Interviewer: What is the target?

Designer: A cyclic nucleotide-binding domain-containing protein from Limosilactobacillus, possibly just one domain of it.

Interviewer: Here are the starting sequences.

Target: MIKSEAIILSINEVYEAINSDSQVRQLMRTVPLNILERMRVRYFASKQFVLHQDERYDHTYLLVSGRVKVFLNSPSGKQVVLDVYEPGMFLGEQEAIINRPYSASIVNISPVTVLEMANADFVEWT

Binder: MFRELLDRLEGDDIETMIAAARVAVTRRAYRLMPPDERNAFFMDFNQFLEEVEAIPDEDEAEARLREVLEEVEEQIEASRRRRRRRRR

Here is the predicted structure of the unmutated complex.
């Protein structure tokens, strides 16, 4: 009973989180139920969602709301901003597929909501 | 378009150029290629980049990286053209 109720609440939280972005909702129509049940909604204030270049992470993320900066720190200490990601974009997806550390650093520049999934679930879904 | 990325990084080391290339190519492939082509493409791209990383001379490595990026740009565009035909 408690496990079934927790699964239903988790799935409802995902659907509520993606409700405001039609591109994310369309993308999520293809997610298998067993993967959807394991997804977590995570909320972060600005600057609190940080992923570091050259580190390994066990999860892939889908940006649902807000914006993240993708950047490198060169050996000279210079910061090179490569892109600003928006809802509908994944974080760590290439690294999940090819089993590598992150190629660049990521920091949110607004409050964000992300869907967190295990790397294996991302690879199975896509 | 990947040429412009590397031109922005003039003066940076080859490792920085490779990292930037991974980010840019990944984003473009996800935008333009269908899912059934992306995983094989990323495996091939990673192998090309490992070959670039193995080149001791940085000027030669950069020249090879520029060649790789031209090739992958064409692969992505060819995939985009096939996708457009199949949707008709």
């Amino acid at each position: 009973m408690i496990k079934s109720e927790a699964i239903i609440l988790s799935i409802n939280e995902v659907y509520e989180a993606i409700n405001s972005d039609s591109q994310v909702r369309q993308l999520m129509r293809t997610v298998p139920l067993n993967i959807l049940e394991r997804m977590r909604v995570r909320y972060f204030a600005s600057k609190q969602f940080v992923l570091h270049q050259d580190e390994r992470y066990d999860h892939t993320y889908l940006l649902v709301s807000g914006r993240v900066k993708v950047f490198l720190n060169s050996p000279s200490g210079k910061q090179v901003v490569l892109d600003v990601y928006e809802p509908g974009m994944f974080l760590g997806e290439q690294e999940a597929i090819i089993n590598r550390p992150y190629s660049a650093s990521i920091v949110n520049i607004s409050p964000v909501t992300v869907l967190e999934m295990a790397n294996a679930d991302f690879v199975e879904w896509t | 378009m990947f040429r412009e990325l590397l031109d922005r990084l003039e003066g940076d080391d080859i490792e920085t150029m490779i990292a930037a290339a991974r980010v840019a190519v990944t984003r473009r492939a996800y935008r333009l290629m269908p899912p059934d082509e992306r995983n094989a493409f990323f495996m091939d791209f990673n192998q090309f980049l490992e070959e670039v990383e193995a080149i001791p001379d940085e000027d030669e490595a950069e020249a090879r990286l520029r060649e790789v990026l031209e090739e992958v740009e064409e692969q992505i565009e060819a995939s985009r053209r096939r996708r457009r035909r199949r949707r008709r």

Where do they meet?

Designer: The helical binder lies across target strands, loops and helices, with Leu82 at one side of the site and Glu93, Gln94 and Ile97 at another. All structures here are predicted, and the binding verdicts are computed from them, not measured.

Interviewer: What does D12E/Y30N/F45L do in the first round?

Designer: It is computed to be favorable and becomes the working design. In binder helix 2, Tyr30 rests against target Glu93 and Phe122; the smaller Asn30 leaves Phe122 but hydrogen bonds to Glu93. An amide may suit that carboxylate, though the substitutions share the credit. Binder positions 12 and 45 only graze the target, before and after.

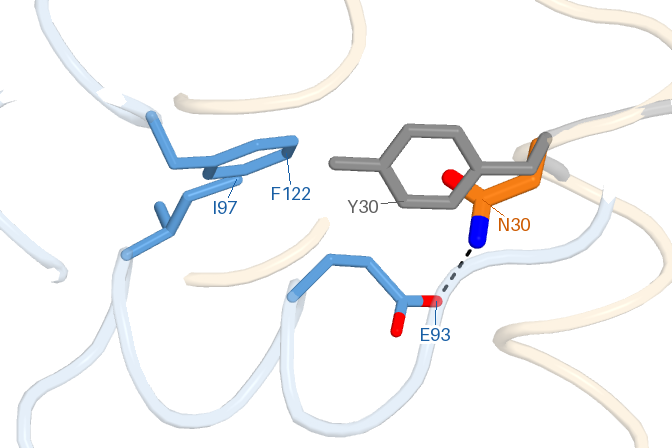
Y30N near target Glu93, Ile97 and Phe122, with the old side chain gray, the new orange and target residues blue. Here and below, any dashes link polar atoms that lie close in one sampled model; some don't hold up in repeat predictions, and the text doesn't count them.

Interviewer: And R27W, also in helix 2?

Designer: That is computed to be unfavorable. Tryptophan keeps the arginine's packing against target Asp83, Tyr85 and Met89 but loses its salt bridge to Asp83, so the charge probably matters.

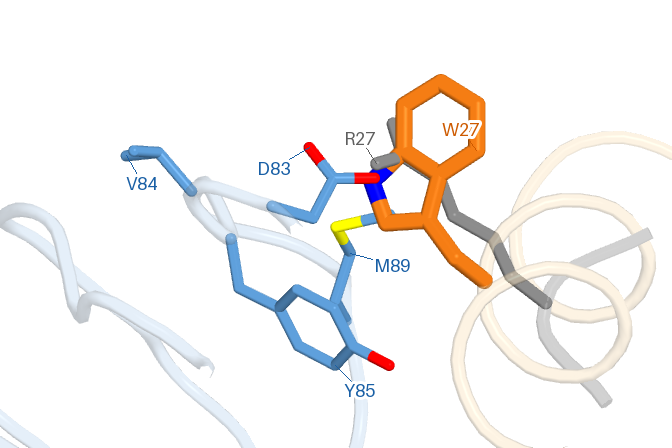
R27W beside target Asp83, Tyr85 and Met89.

Interviewer: What about F42Y/M43K/N46T in helix 3?

Designer: The set is computed to be unfavorable. Binder Tyr42 still lies against target Gln94 and Ile97, and Thr46 against Ile98. Binder Met43 brushes both isoleucines, Lys43 only Ile98. A charge may sit poorly there, but these small shifts identify no culprit.

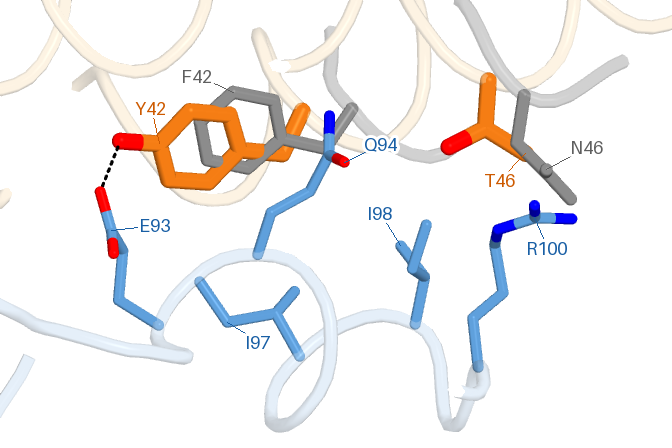
F42Y and N46T near target Gln94, Ile97 and Ile98.

Interviewer: How does R22L/R27I/N46F fare?

Designer: It is computed to be strongly unfavorable, and the binder has no reliable placement. The substitutions remove binder Arg22 from target Arg100 and Ser103, take away the Asp83 salt bridge and add bulk facing target Ile98. There are no trustworthy new contacts to interpret.

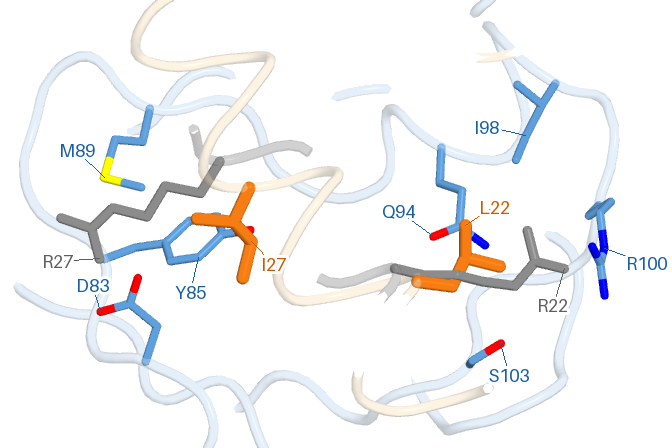
R27I and R22L with target Asp83, Tyr85, Arg100 and Ser103.

Interviewer: And F42Y alone?

Designer: By itself it is computed to be neutral, and is not kept. The ring stays against target Gln94 and Ile97 and now reaches Glu93, where binder Asn30 loses packing. That points to M43K, N46T or the combination for the earlier setback.

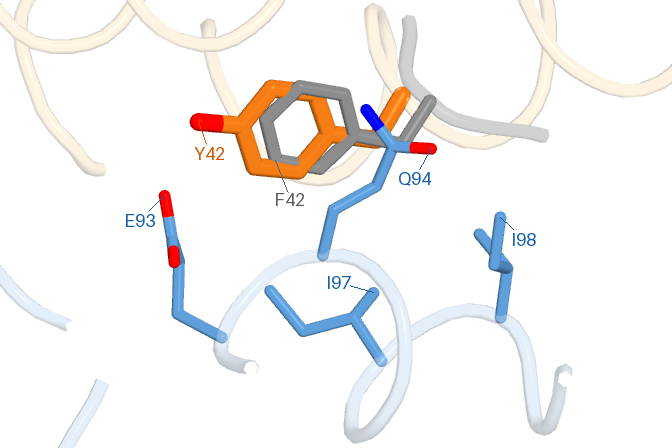
F42Y beside target Glu93, Gln94 and Ile97.

Interviewer: What happens with D13S/P35A/N46G?

Designer: Together they are computed to be strongly unfavorable. In a binder loop, Ser13 loosens the contact Asp13 makes with target Pro75. Neither proline nor alanine at binder position 35 engages the target. Gly46 gives up the asparagine's contact with target Ile98, and glycine may also weaken helix 3.

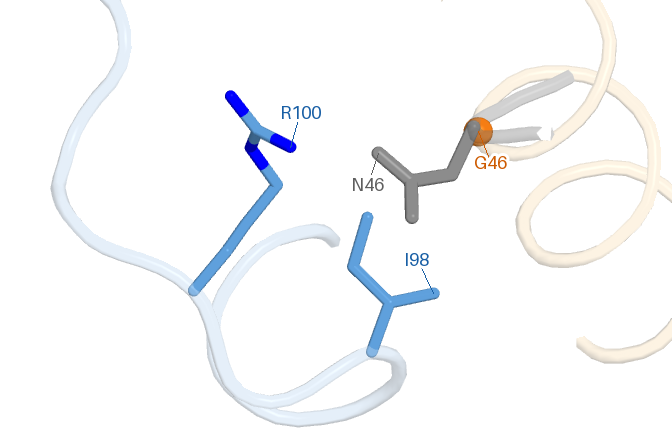
N46G near target Ile98 and Arg100.

Interviewer: What about P35I, early in helix 3?

Designer: It is computed to be neutral, so the working design stands. Unlike proline, isoleucine reaches target Phe90, Trp125 and Thr126, a largely nonpolar patch. Meanwhile binder Ala19 loses packing with target Leu72, and Asn30 with Glu93, perhaps offsetting the gain.

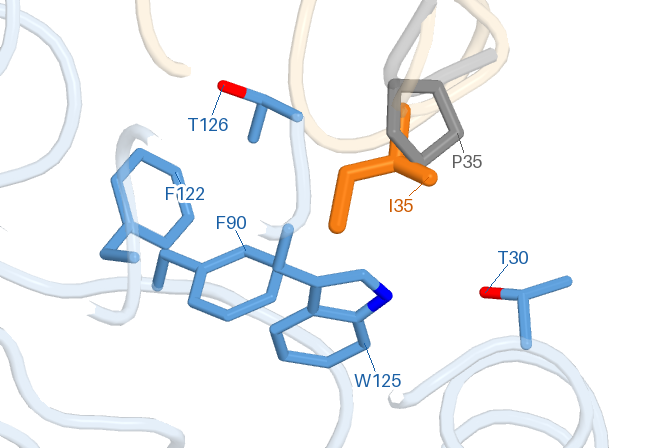
P35I near target Phe90, Trp125 and Thr126, with the old binder laid onto the new pose.

Interviewer: And T26S/P35I/F42Y?

Designer: This combination is computed to be favorable and becomes the working design. Binder Ile35 covers that patch again, and Tyr42 now hydrogen bonds to target Glu93, which phenylalanine's ring cannot do. In helix 2, Ser26 loses the threonine's hydrogen bond and packing with target Gln94, while binder Arg22 gains both. Since P35I and F42Y are each neutral alone, serine may let them settle together, but T26S is not isolated.

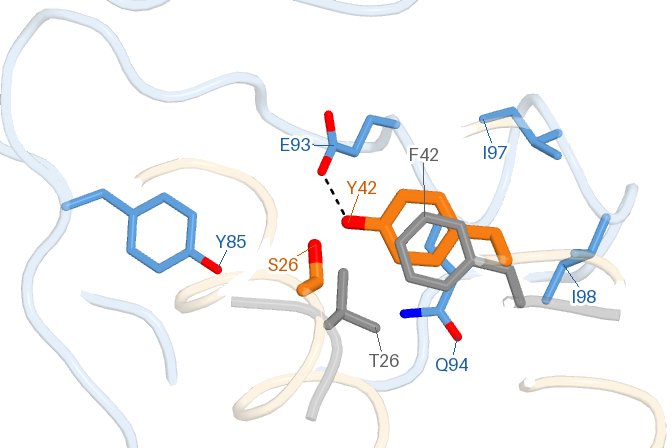
F42Y and T26S around target Glu93, Gln94 and Ile97.

Interviewer: What does A20G do?

Designer: It is computed to make little difference and is left out. Either residue at this helix 2 position only skims target Leu72 and Leu82, so the methyl group seems to contribute little.

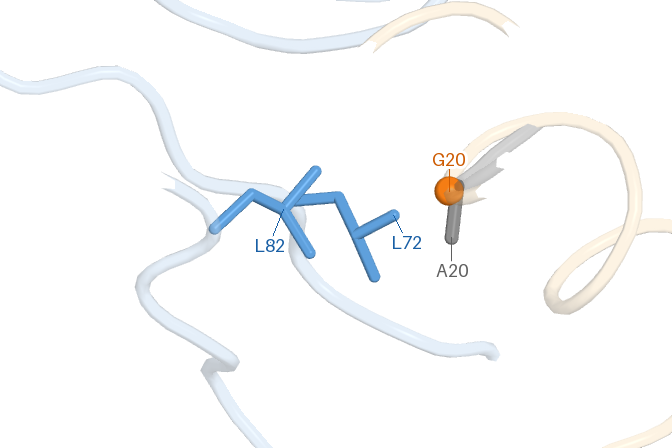
A20G beside target Leu72 and Leu82.

Interviewer: How about A19G/N30T/N39R?

Designer: They are computed to be neutral overall and are not adopted. Binder position 19 stays peripheral. Thr30 keeps the hydrogen bond to target Glu93 but loses the one to the Phe90 backbone. In helix 3, Asn39 touches target Thr126, whereas Arg39 also reaches Ile97 and Val123 and adds hydrogen bonds. Gains and losses may cancel.

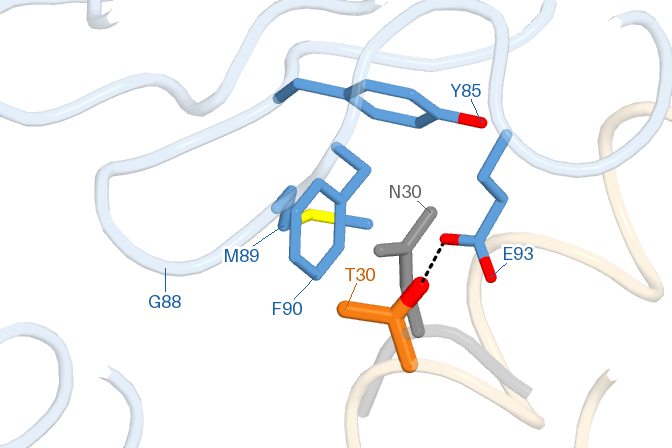
N30T near target Met89, Phe90 and Glu93.

Interviewer: And R22L/A29L/R87E?

Designer: That round is computed to be strongly unfavorable. Binder Leu22 keeps the contacts with target Gln94 and Ser103 but leaves Arg100, removing a pairing of like charges that might be expected to hurt. Binder position 29 stays clear of the target, and position 87, in helix 4, loses a glancing contact. The contacts don't explain so large a drop.

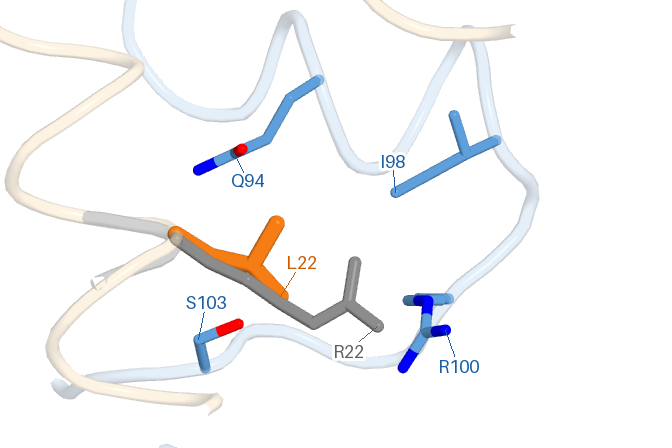
R22L near target Gln94, Arg100 and Ser103.

Interviewer: What of I35P/L45F/R87Q?

Designer: These are computed to be unfavorable. Binder Pro35 retains target Thr126 but loses Phe90 and Trp125, a plausible cost in nonpolar packing. Binder position 45 still only brushes target Gln94, and Gln87 loses the arginine's faint contact.

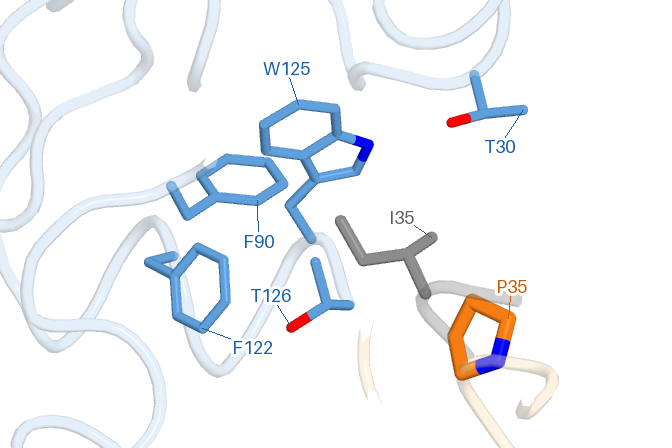
I35P beside target Phe90, Trp125 and Thr126.

Interviewer: And R8K/R22T/N46A?

Designer: The trio is computed to be unfavorable. In helix 1, Lys8 loses the arginine's hydrogen bond to the target Val81 backbone. Binder Thr22 keeps target Ser103 but lets go of Gln94 and Arg100, while Ala46 still meets Ile98. Losing either arginine's reach could be responsible.

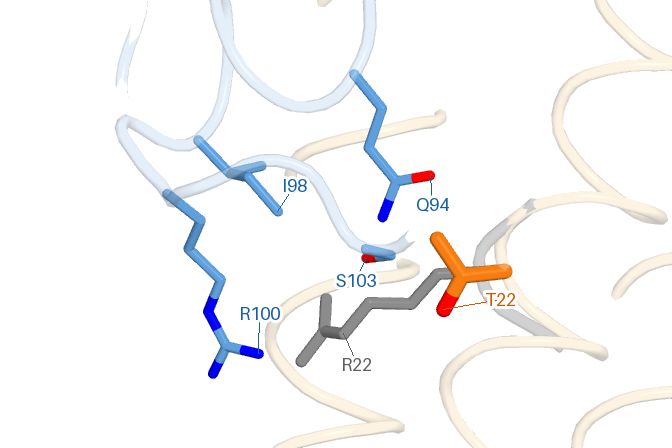
R22T near target Gln94, Arg100 and Ser103.

Interviewer: How does L5Q/D13T/I35H turn out?

Designer: It too is computed to be unfavorable. Binder positions 5 and 13 keep their light contacts with target Leu82 and Pro75. His35 covers the isoleucine's patch and even hydrogen bonds to the target Trp125 backbone, though binder Asn39 loses Thr126. Burying a polar ring may be costly, but the contacts don't settle it.

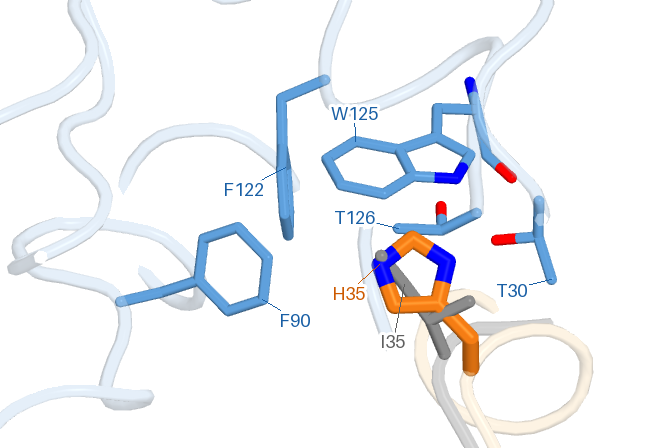
I35H beside target Phe90, Trp125 and Thr126.

Interviewer: What about N30K/I35V/Y42N?

Designer: Those are computed to be strongly unfavorable. Binder Lys30 forms a salt bridge with target Glu93 but abandons Met89 and Phe90. The shorter Val35 loses its patch, and Asn42 keeps only target Gln94, dropping Glu93 and Ile97. Binder Arg38 also loses its bridge to Glu93. One new ion pair apparently cannot repay all that.

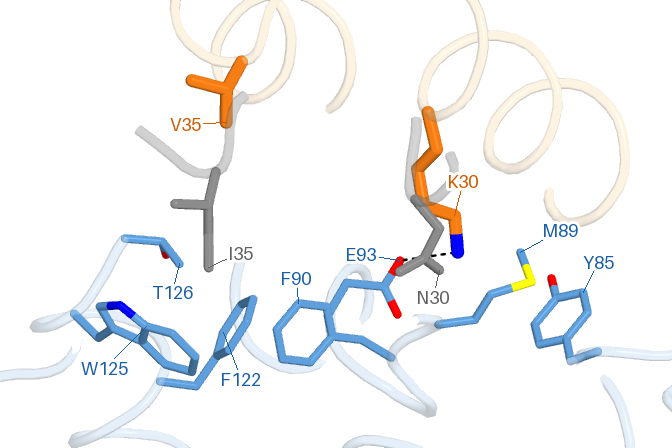
N30K and I35V near target Met89, Phe90, Glu93 and Trp125.

Interviewer: And E12D/R22Y/L45F?

Designer: The result is computed to be unfavorable. Binder Asp12 trades a hydrogen bond to target Ser74 for a salt bridge to Lys78. Tyr22 leaves target Arg100 and gains Glu95 and Ile98, while position 45 stays marginal. Elsewhere, binder Asn30 loses its hydrogen bond to Glu93 and Asn39 its contact with Thr126, which may outweigh the additions.

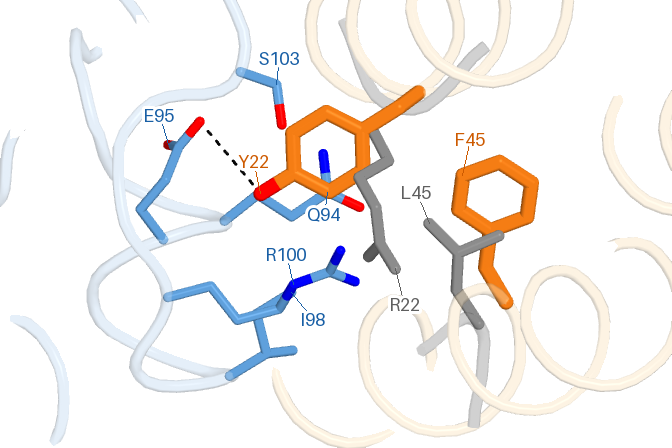
R22Y and L45F near target Gln94, Glu95, Ile98 and Arg100.

Interviewer: What does N39Y do?

Designer: This single substitution is computed to be favorable and joins the working design. Binder position 39 exchanges target Thr126 for Ile97 and Val123, whose nonpolar side chains probably suit a broad ring better than a short amide. Binder Arg27 also gains a backbone hydrogen bond with target Tyr85.

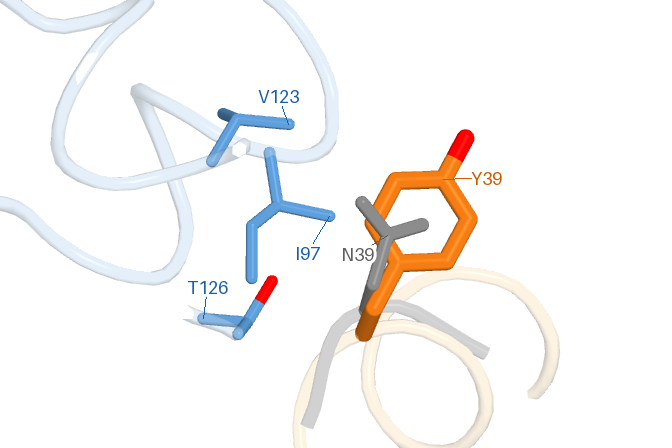
N39Y beside target Ile97, Val123 and Thr126.

Interviewer: And E10P/Y39K/F48Q?

Designer: They are computed to be neutral and are not kept. Binder Pro10, in a loop, newly grazes target Lys78, and position 48 stays off the interface. Lys39 still lies against target Ile97 and Val123 and adds Thr126, so a long carbon chain may stand in for the ring.

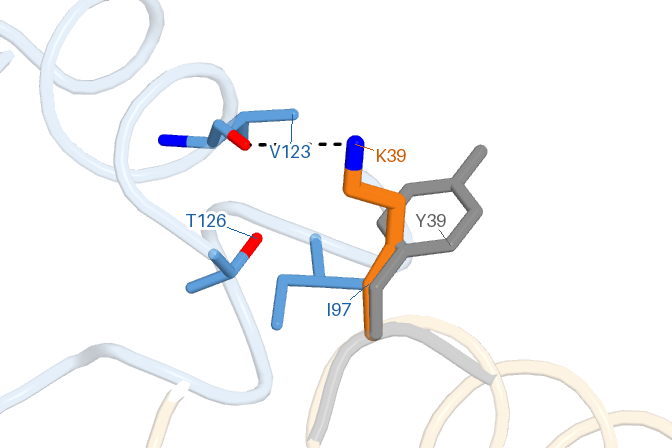
Y39K beside target Ile97, Val123 and Thr126.

Interviewer: Which design comes out best?

Designer: The one carrying D12E/T26S/Y30N/P35I/N39Y/F42Y/F45L. It is computed to be far more favorable than the start, with a confidently predicted interface.

Its sequence: MFRELLDRLEGEDIETMIAAARVAVSRRANRLMPIDERYAFYMDLNQFLEEVEAIPDEDEAEARLREVLEEVEEQIEASRRRRRRRRR

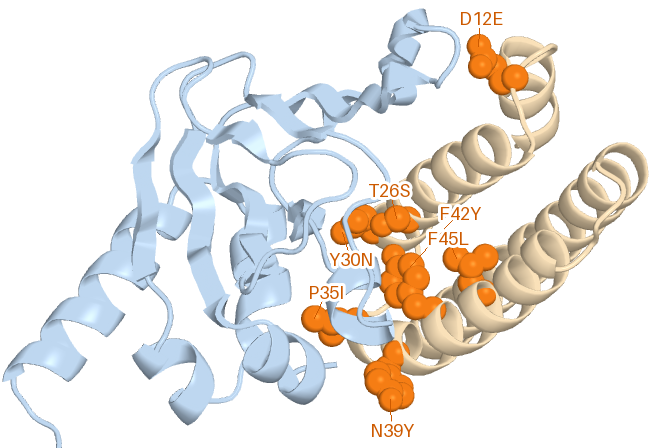
The final complex, with the target pale blue, the binder pale orange and side chains that differ from the start as orange spheres.

Interviewer: So what does this target want from a binder?

Designer: The predictions favor a positive charge at binder position 27 for target Asp83, and a side chain at 39 large enough to cover target Ile97 and Val123. Those lessons rest on single substitutions.

From combinations, they favor small polar residues at binder positions 26 and 30, with Asn30 and Tyr42 hydrogen bonding to target Glu93, and isoleucine at 35 against target Phe90 and Trp125. They also favor keeping binder Arg8 by the target Val81 backbone, Arg22 by Gln94 and Asn46 by Ile98. Binder Leu9 and Val23 pack against the target strands and Arg38 pairs with Glu93, though none of these is varied.

The predictions argue against removing the charge at 27 and, less firmly, against shrinking 35 or 42, putting glycine at 46, or replacing Arg22 merely because target Arg100 is close. Extra contacts alone do not ensure better predicted binding, especially when existing ones are lost.